The target was the regulatory protein RecX from Schleiferia thermophila.

Target sequence: MDTDKLKTIRKSLTKYCSYRDRTLVEVKNYIKRFSLTHLEEDSLILELVESNLVDEYRFARHYASGKFRINGWGREKISYNLRQKGFSESIIRIALSEIDDEEYQIVLAKHIRAKKRQIHLKPGDERGKNKIIRHLISKGFEYELVRSALENNENL

Starting minibinder, 67 residues: MSEEGRLLREMLEILEPGVEEDAEELAAEADPSEPGGTPTLATLIPYYRRRYARVLAQDAEEEARRQ

Co-folded model of the target and the binder:
């Protein structure tokens, strides 16, 4: 490969990765524009990883924290999306550890109370209870936690 | 059946009617920062069905080993 062409490609890759965190899948797709051999691609990807321009742990941790804090997602939805992005279960587990368990329970309870008010849930309304369960599952909260939280609130 | 299997079955029985009953409300919760990849209830049900099937297979293997 031409040394000047390789230098230009490295500059482009550095800009691409520096704009925001990228997954390995994103980088592999981006690099295809340069029509490189597999060996050349692997070498350039290794350079990005070794220089910390690509860091899948960093991406996954920021993703999990942002989706929980900003979007109010539960762990199941965060995990599902990280799997679709190609992350391993070990990286997903580390990313989810960024979410504080006490804060998680507070956010879950807040979602349940807000949804109860929205639908005007009355005691014994099983359809309304199921609507709340479906809502929280779609936000990615674990069924057992949602069920337990609803059972506790029925005593009030 | 294991506790995990029982909870998954119970959850799926609650989720499956919601594809029609809650469809408009749940579709409005799409995250525009995740185009094409934002899971909805209809997307999550096949995922949970596959988990349930795996748990049932594991439960059957464990039961067979006890016999």
């Amino acid at each position: 490969m031409d040394t000047d062409k390789l230098k230009t490609i490295r500059k482009s890759l550095t800009k691409y990765c520096s704009y925001r965190d990228r997954t390995l899948v994103e980088v592999k797709n981006y690099i295809k524009r340069f029509s490189l051999t597999h060996l050349e691609e692997d070498s350039l990807i290794l350079e990005l990883v070794e220089s910390n321009l690509v860091d899948e742990y960093r991406f996954a941790r920021h993703y999990a924290s942002g989706k929980f804090r900003i979007n109010g997602w539960g762990r199941e939805k965060i995990s599902y999306n990280l799997r679709q992005k190609g992350f391993s279960e070990s990286i997903i587990r580390i990313a989810l550890s960024e979410i504080d368990d006490e804060e998680y329970q507070i956010v879950l309870a807040k979602h349940i109370r807000a949804k109860k008010r929205q639908i005007h849930l009355k005691p014994g309304d099983e359809r309304g209870k199921n609507k709340i369960i479906r809502h929280l599952i779609s936000k990615g909260f674990e069924y057992e936690l949602v069920r337990s939280a609803l059972e506790n609130n029925e005593n009030l | 059946m294991s506790e995990e299997g029982r909870l998954l079955r119970e959850m799926l029985e609650i989720l499956e009617p919601g594809v029609e009953e809650d469809a408009e409300e749940l579709a409005a919760e799409a995250d525009p920062s995740e185009p094409g990849g934002t899971p909805t209830l209809a997307t999550l049900i096949p995922y949970y069905r596959r988990r349930y099937a795996r748990v049932l297979a594991q439960d059957a293997e464990e039961e067979a080993r006890r016999q």

All structures and binding changes described here were computed predictions, and none was measured in the lab.

## Step 1: Leu15 and Leu44

The first step changed the binder's Leu15 to Arg and Leu44 to His. Leu15, in helix 1, rested against the target's Arg134 and Ile137, while Leu44, in helix 2, grazed its Tyr80, Ile137 and Ser138. The predicted verdict was greatly reduced binding.

The variant could not be placed reliably on the target. Polar side chains may have been unwelcome beside the hydrophobic Ile137, though neither substitution could be blamed alone. The starting sequence remained the working design.

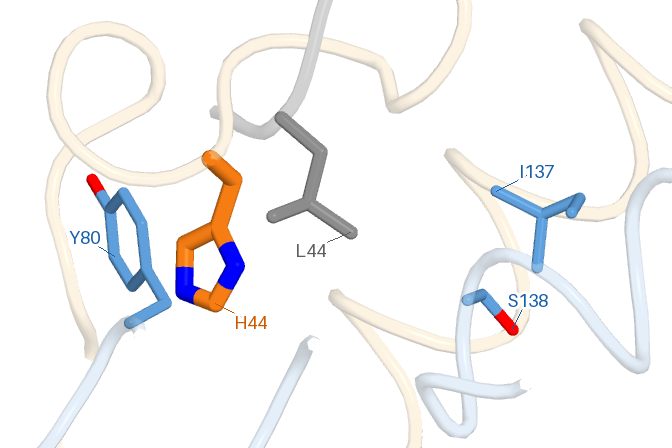
Leu44 to His, overlaid on the earlier pose, with the old side chain gray, the new one orange, and target Tyr80, Ile137 and Ser138 blue. Dashes in these pictures mark polar contacts in a single prediction; only those that persist from model to model count as bonds in the text.

## Step 2: Glu3

Here Glu3 to Arg was examined, at a helix 1 position with no lasting target contact. Predicted binding was essentially unaffected, and the substitution was set aside.

The arginine formed a salt bridge with target Glu144 but also approached the positive Arg147, so attraction and repulsion may have cancelled.

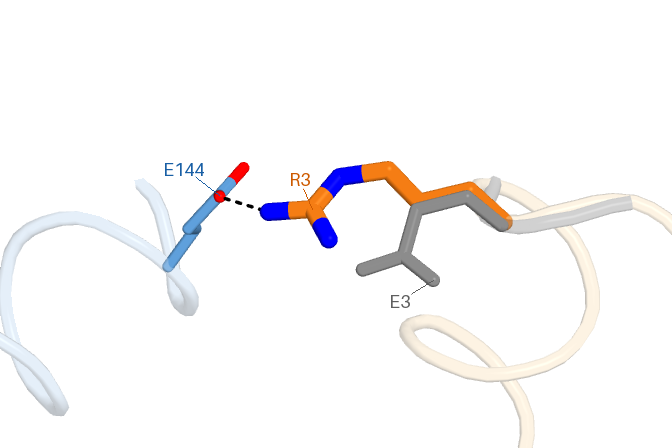
Glu3 to Arg, with target Glu144.

## Step 3: Leu44

Leu44 to Phe enlarged the helix 2 side chain that only brushed target Tyr80, Ile137 and Ser138. Introducing it kept the binder's predicted affinity about the same.

The ring settled against target Lys77, Tyr80 and Ser138, but this fuller contact brought no clear benefit, and the working design retained leucine.

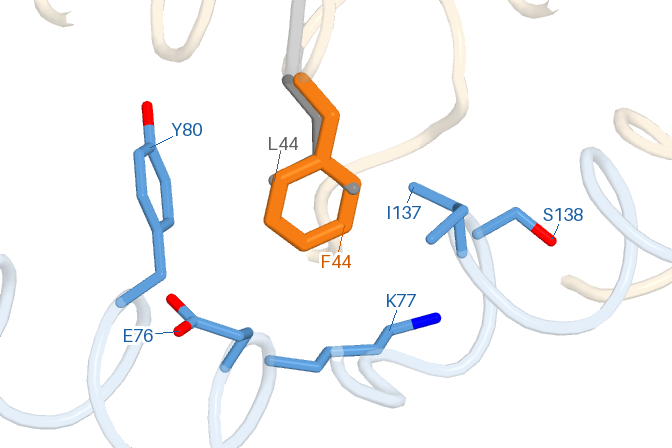
Leu44 to Phe, with target Lys77, Tyr80, Ile137 and Ser138.

## Step 4: Met11

Met11 to Thr shortened a helix 1 residue that lay against target Ile137 and Tyr143. It was expected to weaken binding and was not kept.

Threonine reached only Tyr143. Elsewhere, binder Leu44 and Tyr48 picked up contacts with target Ser138 and Ile137, while binder Ile14 and Glu21 let go of target Asn130 and Arg127. A short, polar side chain was probably a poor substitute for methionine's long hydrophobic one.

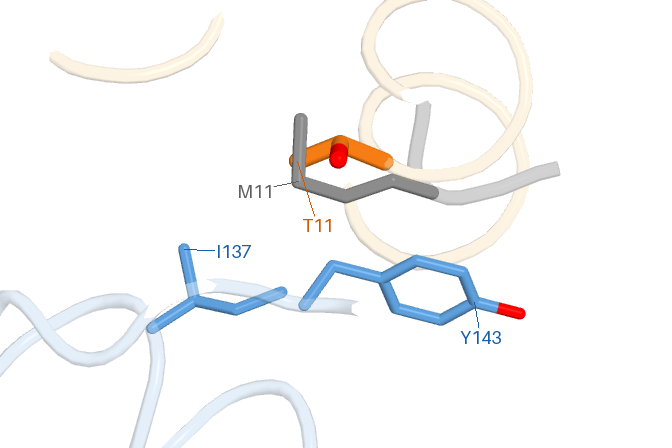
Met11 to Thr, with target Ile137 and Tyr143.

## Step 5: Leu41

Leu41 to Tyr altered a helix 2 residue whose only partner was target Arg134. In the prediction, this variant engaged the target more strongly than the working design did, and took its place.

Tyrosine spread across target Arg134, Ile137 and Ser138, with a backbone hydrogen bond to Ser138. Binder Asp22 also gained a salt bridge to target Lys131, and binder Pro39 a backbone hydrogen bond to target Lys77, although binder Asp31 eased away from target Trp73. The broad ring likely helped by covering more of the target helix.

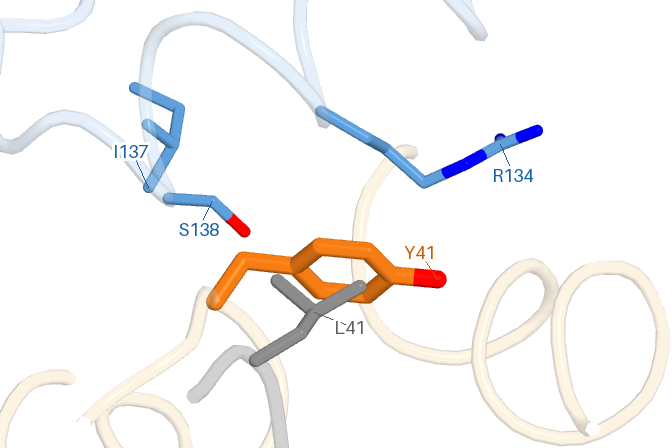
Leu41 to Tyr, with target Arg134, Ile137 and Ser138.

## Step 6: Pro39 and Tyr41

Pro39 to Phe came with Tyr41 to Phe. Pro39, in the binder's loop, touched target Lys77, Tyr80 and Asn81, and Tyr41 covered target Arg134, Ile137 and Ser138. The variant's modelled binding fell far below that of the working design.

No dependable pose emerged, and the pair was dropped. Proline restricts the backbone, so its loss may have loosened the loop, but the missing tyrosine hydroxyl could also have mattered.

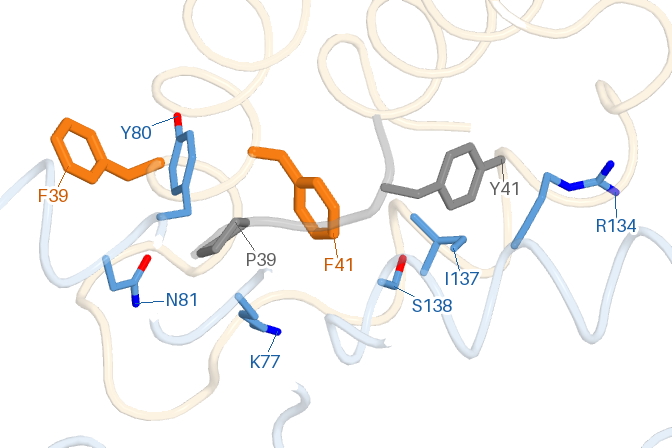
Pro39 to Phe and Tyr41 to Phe, overlaid on the earlier pose, with target Lys77, Tyr80, Arg134 and Ser138.

## Step 7: Leu15

Leu15 to Trp put a bulky ring where helix 1 met target Arg134 and Ile137. The computed verdict was sharply reduced binding, so leucine stayed.

Tryptophan held Ile137 but not Arg134. Farther off, binder Pro39 parted from target Asn81, and binder Arg51 from target Glu76. This suggested that the ring was too large for the site and disturbed the wider fit.

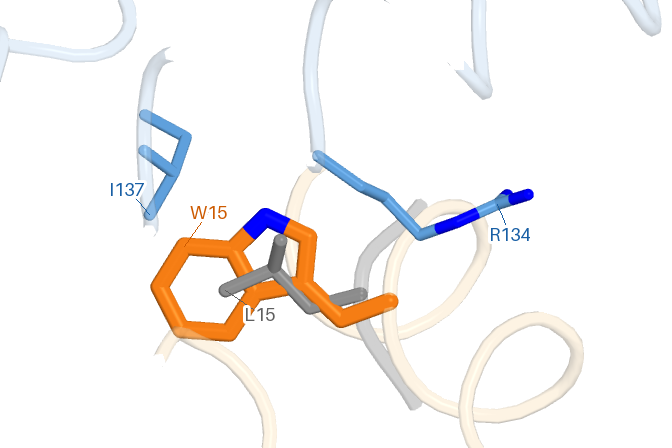
Leu15 to Trp, with target Arg134 and Ile137.

## Step 8: Tyr47

This step examined Tyr47 to Gln in helix 2, where the tyrosine leaned on target Tyr80 and hydrogen-bonded to Arg83. Modelled binding was about the same, and the substitution was not adopted.

Glutamine merely skimmed target Glu76, Tyr80 and Arg83, implying that the tyrosine's contacts had contributed little.

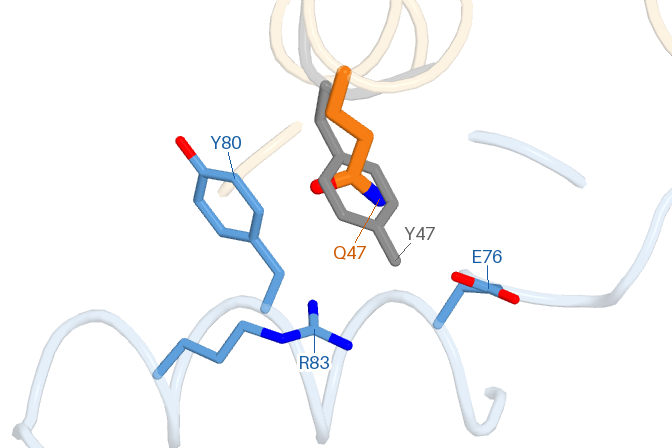
Tyr47 to Gln, with target Glu76, Tyr80 and Arg83.

## Step 9: Leu7

Leu7 to Glu added a charge where helix 1 touched target Tyr143 and Glu144. Introducing it left predicted affinity roughly level, and the working design stood.

Glutamate gave up that packing for a salt bridge with target Arg147, close to the like-charged Glu144. As in step 2, the target's mixed charges probably offset the gain.

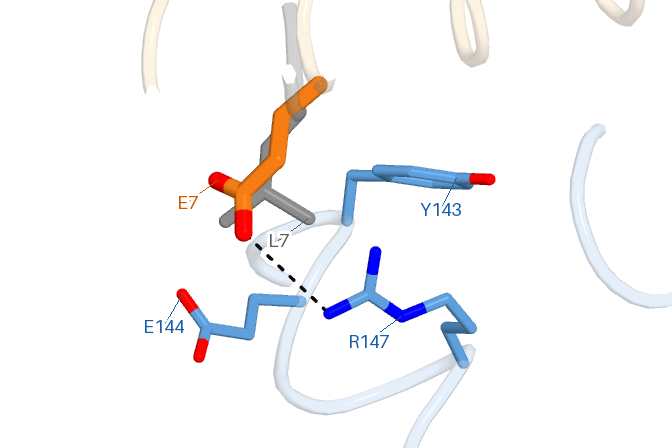
Leu7 to Glu, with target Tyr143, Glu144 and Arg147.

## Step 10: Met11 and Pro39

Met11 to Ile was paired with Pro39 to Leu. The methionine had contacted target Ile137 and Tyr143, and the proline target Lys77, Tyr80 and Asn81. The pair was expected to weaken binding and was discarded.

Isoleucine missed Ile137, while leucine lost Asn81 and the backbone hydrogen bond to Lys77. Binder Tyr41 and Leu44 also lost their packing against target Ser138 and Tyr80, respectively. Either substitution could have been responsible.

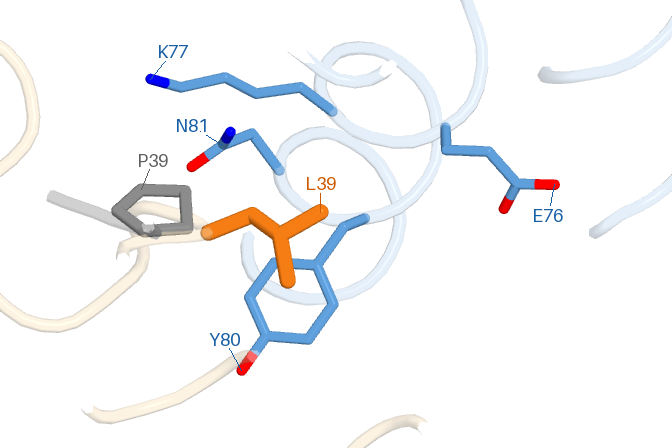
Pro39 to Leu, with target Glu76, Lys77, Tyr80 and Asn81.

## Step 11: Arg51

Arg51 to His replaced a helix 2 residue that formed a salt bridge with target Glu76. The variant was predicted to engage the target about as strongly as the working design, which went unchanged.

Histidine found no regular partner, and binder Leu7 slipped off target Tyr143. However, binder Tyr48 now hydrogen-bonded to Glu76, perhaps compensating for the lost bridge.

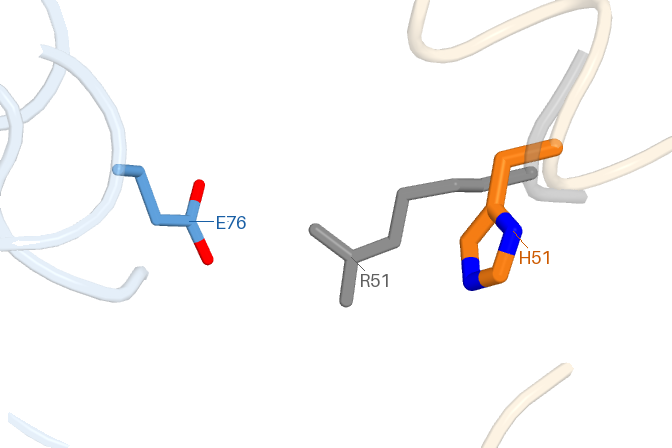
Arg51 to His, with target Glu76.

## Step 12: Asp31 and Glu34

Asp31 to Tyr and Glu34 to Gln both lay in the binder's loop. Asp31 lightly touched target Trp73, whereas Glu34 rested on target Tyr63 and Trp73, hydrogen-bonded to Tyr63, and formed salt bridges with Lys67 and Lys85. In computed binding, the variant greatly underperformed the working design and was rejected.

Its placement was too uncertain to show contacts. Removing negative charge beside the target's lysines was a plausible cause, though the bulky tyrosine might also have interfered.

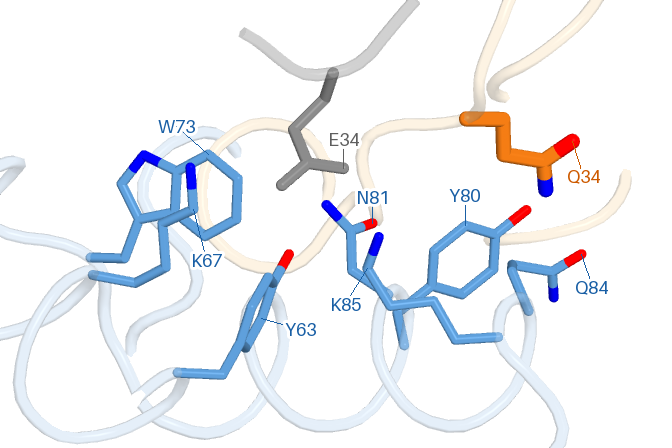
Glu34 to Gln, overlaid on the earlier pose, with target Tyr63, Lys67, Trp73 and Lys85.

## Step 13: Glu25

Glu25 to Asp shortened a helix 1 acid paired with target Lys131. The predicted verdict was essentially unchanged binding, and glutamate was retained.

Aspartate preserved the salt bridge, and binder Asp31 gained one with target Lys67. Side chain length seemed to matter little here while the charge remained.

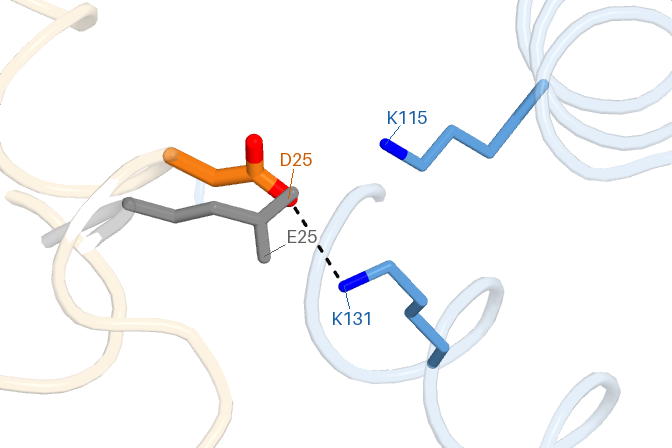
Glu25 to Asp, with target Lys115 and Lys131.

## Step 14: Met11

Here Met11 to Val was examined, at the residue spanning target Ile137 and Tyr143. Predicted binding was diminished, so methionine stayed.

Valine touched only Tyr143, and binder Leu7, Ser33 and Arg51 lost their respective contacts with target Tyr143, Lys67 and Glu76. Like threonine and isoleucine, valine is shorter than methionine and branches next to the backbone, which helices tolerate less well. Shape therefore seemed a better explanation than polarity alone.

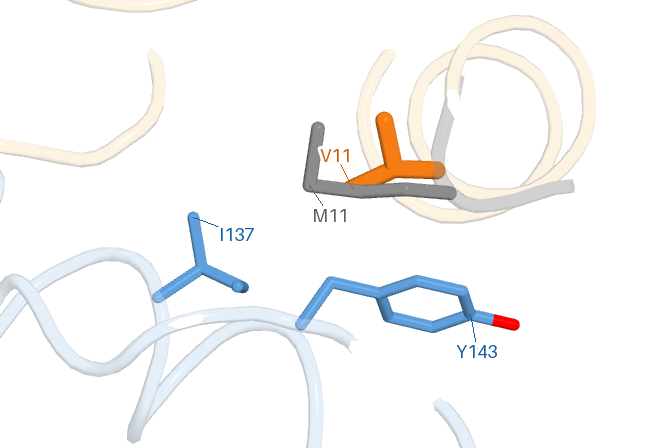
Met11 to Val, with target Ile137 and Tyr143.

## Step 15: Leu7 and Tyr47

Leu7 to Met and Tyr47 to Phe were made together. The leucine had met target Tyr143 and Glu144, and the tyrosine target Tyr80 and Arg83. Introducing both kept modelled affinity about where it was, and neither was carried forward.

Methionine added target Arg147 to leucine's partners, phenylalanine made no persistent contact, and binder Pro39 lost target Asn81. Opposing effects may have cancelled, but steps 8 and 9 suggested that both positions were simply tolerant.

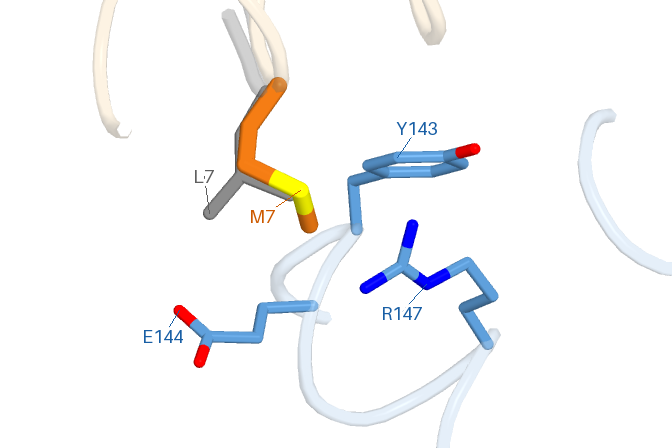
Leu7 to Met, with target Tyr143, Glu144 and Arg147.

## Step 16: Glu3 and Leu15

Glu3 to Gln accompanied Leu15 to Gly in helix 1. Glu3 hardly reached target Arg147, while Leu15 sat against target Arg134 and Ile137. The pair was expected to weaken binding severely and was not kept.

No trustworthy complex was obtained. Glycine was the likelier cause, since it removes the packing side chain and destabilizes helices, but it was never tested alone.

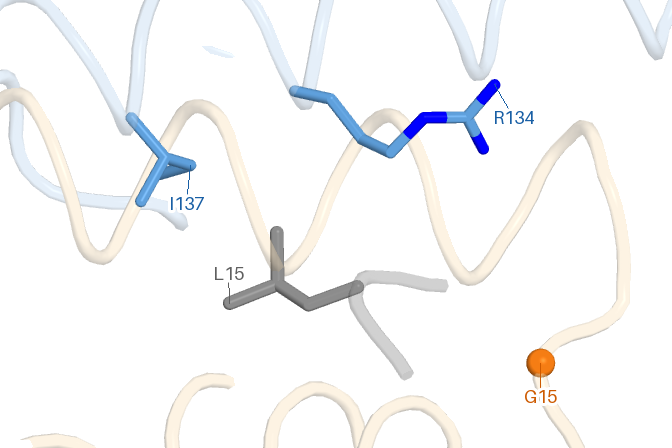
Leu15 to Gly, overlaid on the earlier pose, with target Arg134 and Ile137.

## Step 17: Pro35 and Tyr41

Pro35 to Glu changed a loop residue with no settled contact, and Tyr41 to Leu replaced the ring lying on target Arg134, Ile137 and Ser138. As modelled, the variant engaged the target less strongly than the working design, which was retained.

Glu35 formed a salt bridge with target Arg20 but neared the target's acidic Glu26, and binder Glu29 gained a hydrogen bond to target His135. Leu41 again touched only Arg134. Given step 5, this reversion probably explained the decline.

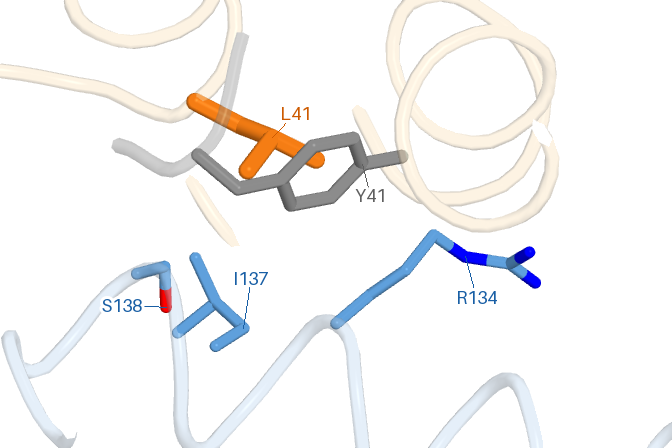
Tyr41 to Leu, with target Arg134, Ile137 and Ser138.

## Step 18: Tyr41

Tyr41 to His offered a smaller, more polar ring to tyrosine's partners, target Arg134, Ile137 and Ser138. The variant underperformed the working design in predicted binding, and tyrosine stayed.

Histidine still lay against Arg134 and Ile137, kept the backbone hydrogen bond to Ser138, and added hydrogen bonds to Ser138 and the Arg134 backbone. These contacts did not readily explain the loss, though tyrosine's larger surface may have been worth more than extra polar bonds.

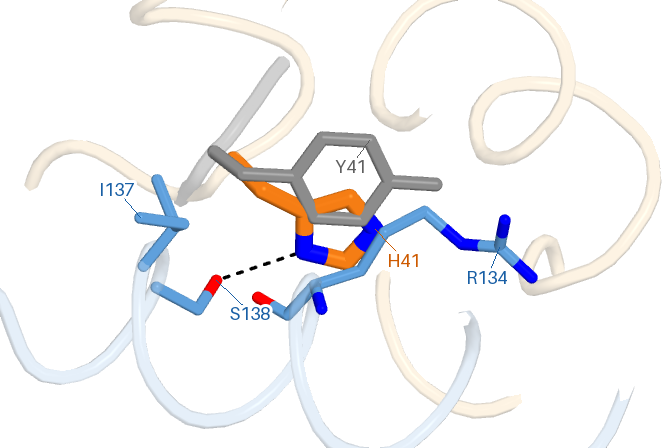
Tyr41 to His, with target Arg134, Ile137 and Ser138.

## Step 19: Glu3 and Leu44

Glu3 to Arg was combined with Leu44 to Phe. In the working design, Glu3 grazed target Arg147 and Leu44 rested on target Tyr80. The predicted verdict was improved binding, and both substitutions were carried forward.

Arg3 paired with target Glu144, still near Arg147, while Phe44 nestled among target Lys77, Tyr80, Ile137 and Ser138. Each had been neutral alone, before Tyr41 was present. Small benefits may have added up, or Tyr41 may have helped seat the phenylalanine against Ile137, but no variant separated these possibilities.

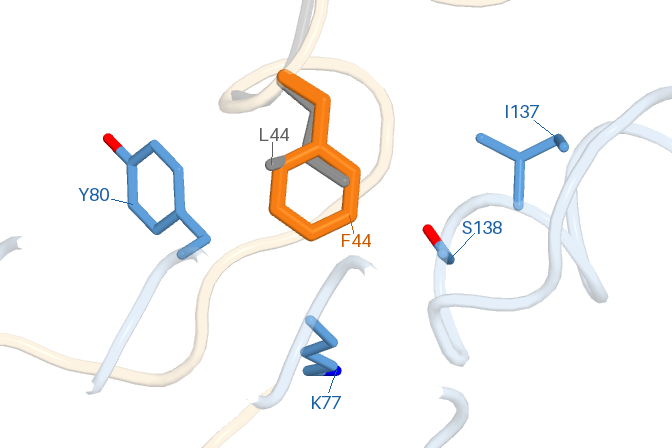
Leu44 to Phe, with target Lys77, Tyr80, Ile137 and Ser138.

## The resulting design and its lessons

The best design overall carried Glu3 to Arg, Leu41 to Tyr and Leu44 to Phe. It was predicted to bind far better than the starting design, with a confidently modelled interface.

Final sequence: MSREGRLLREMLEILEPGVEEDAEELAAEADPSEPGGTPTYATFIPYYRRRYARVLAQDAEEEARRQ

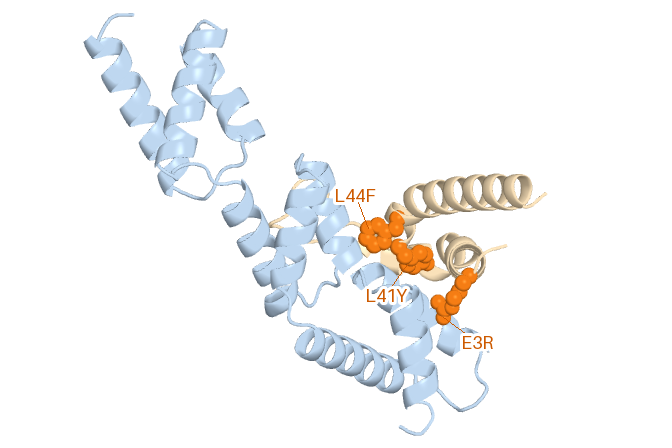
The whole final complex, with the target pale blue, the binder pale orange, and side chains that differ from the start as orange spheres.

The predictions favored broad, largely hydrophobic coverage of the target helix bearing Arg134, Ile137 and Ser138. On the binder, that meant tyrosine at 41 rather than leucine or histidine, a medium-sized leucine at 15, and phenylalanine at 44, accompanied by arginine at 3. They also favored long, unbranched methionine at 11 against target Tyr143, although its contact with Ile137 was absent from the final complex.

Around this core, the favored designs kept binder Pro39 beside target Lys77 and Tyr80, an acidic binder Glu34 facing target Lys67, and helix 1 acids facing target Arg127, Lys131 and Arg134. The loop evidence came only from paired substitutions, and those helix charges were never removed. Binder positions 7, 25, 47 and 51 tolerated the changes tried.

The predictions argued against shorter, branched residues at 11 and tryptophan at 15, and less directly against arginine or glycine at 15 and the loss of Pro39 or the loop's negative charge. They gave little reward for a lone new salt bridge beside a like charge.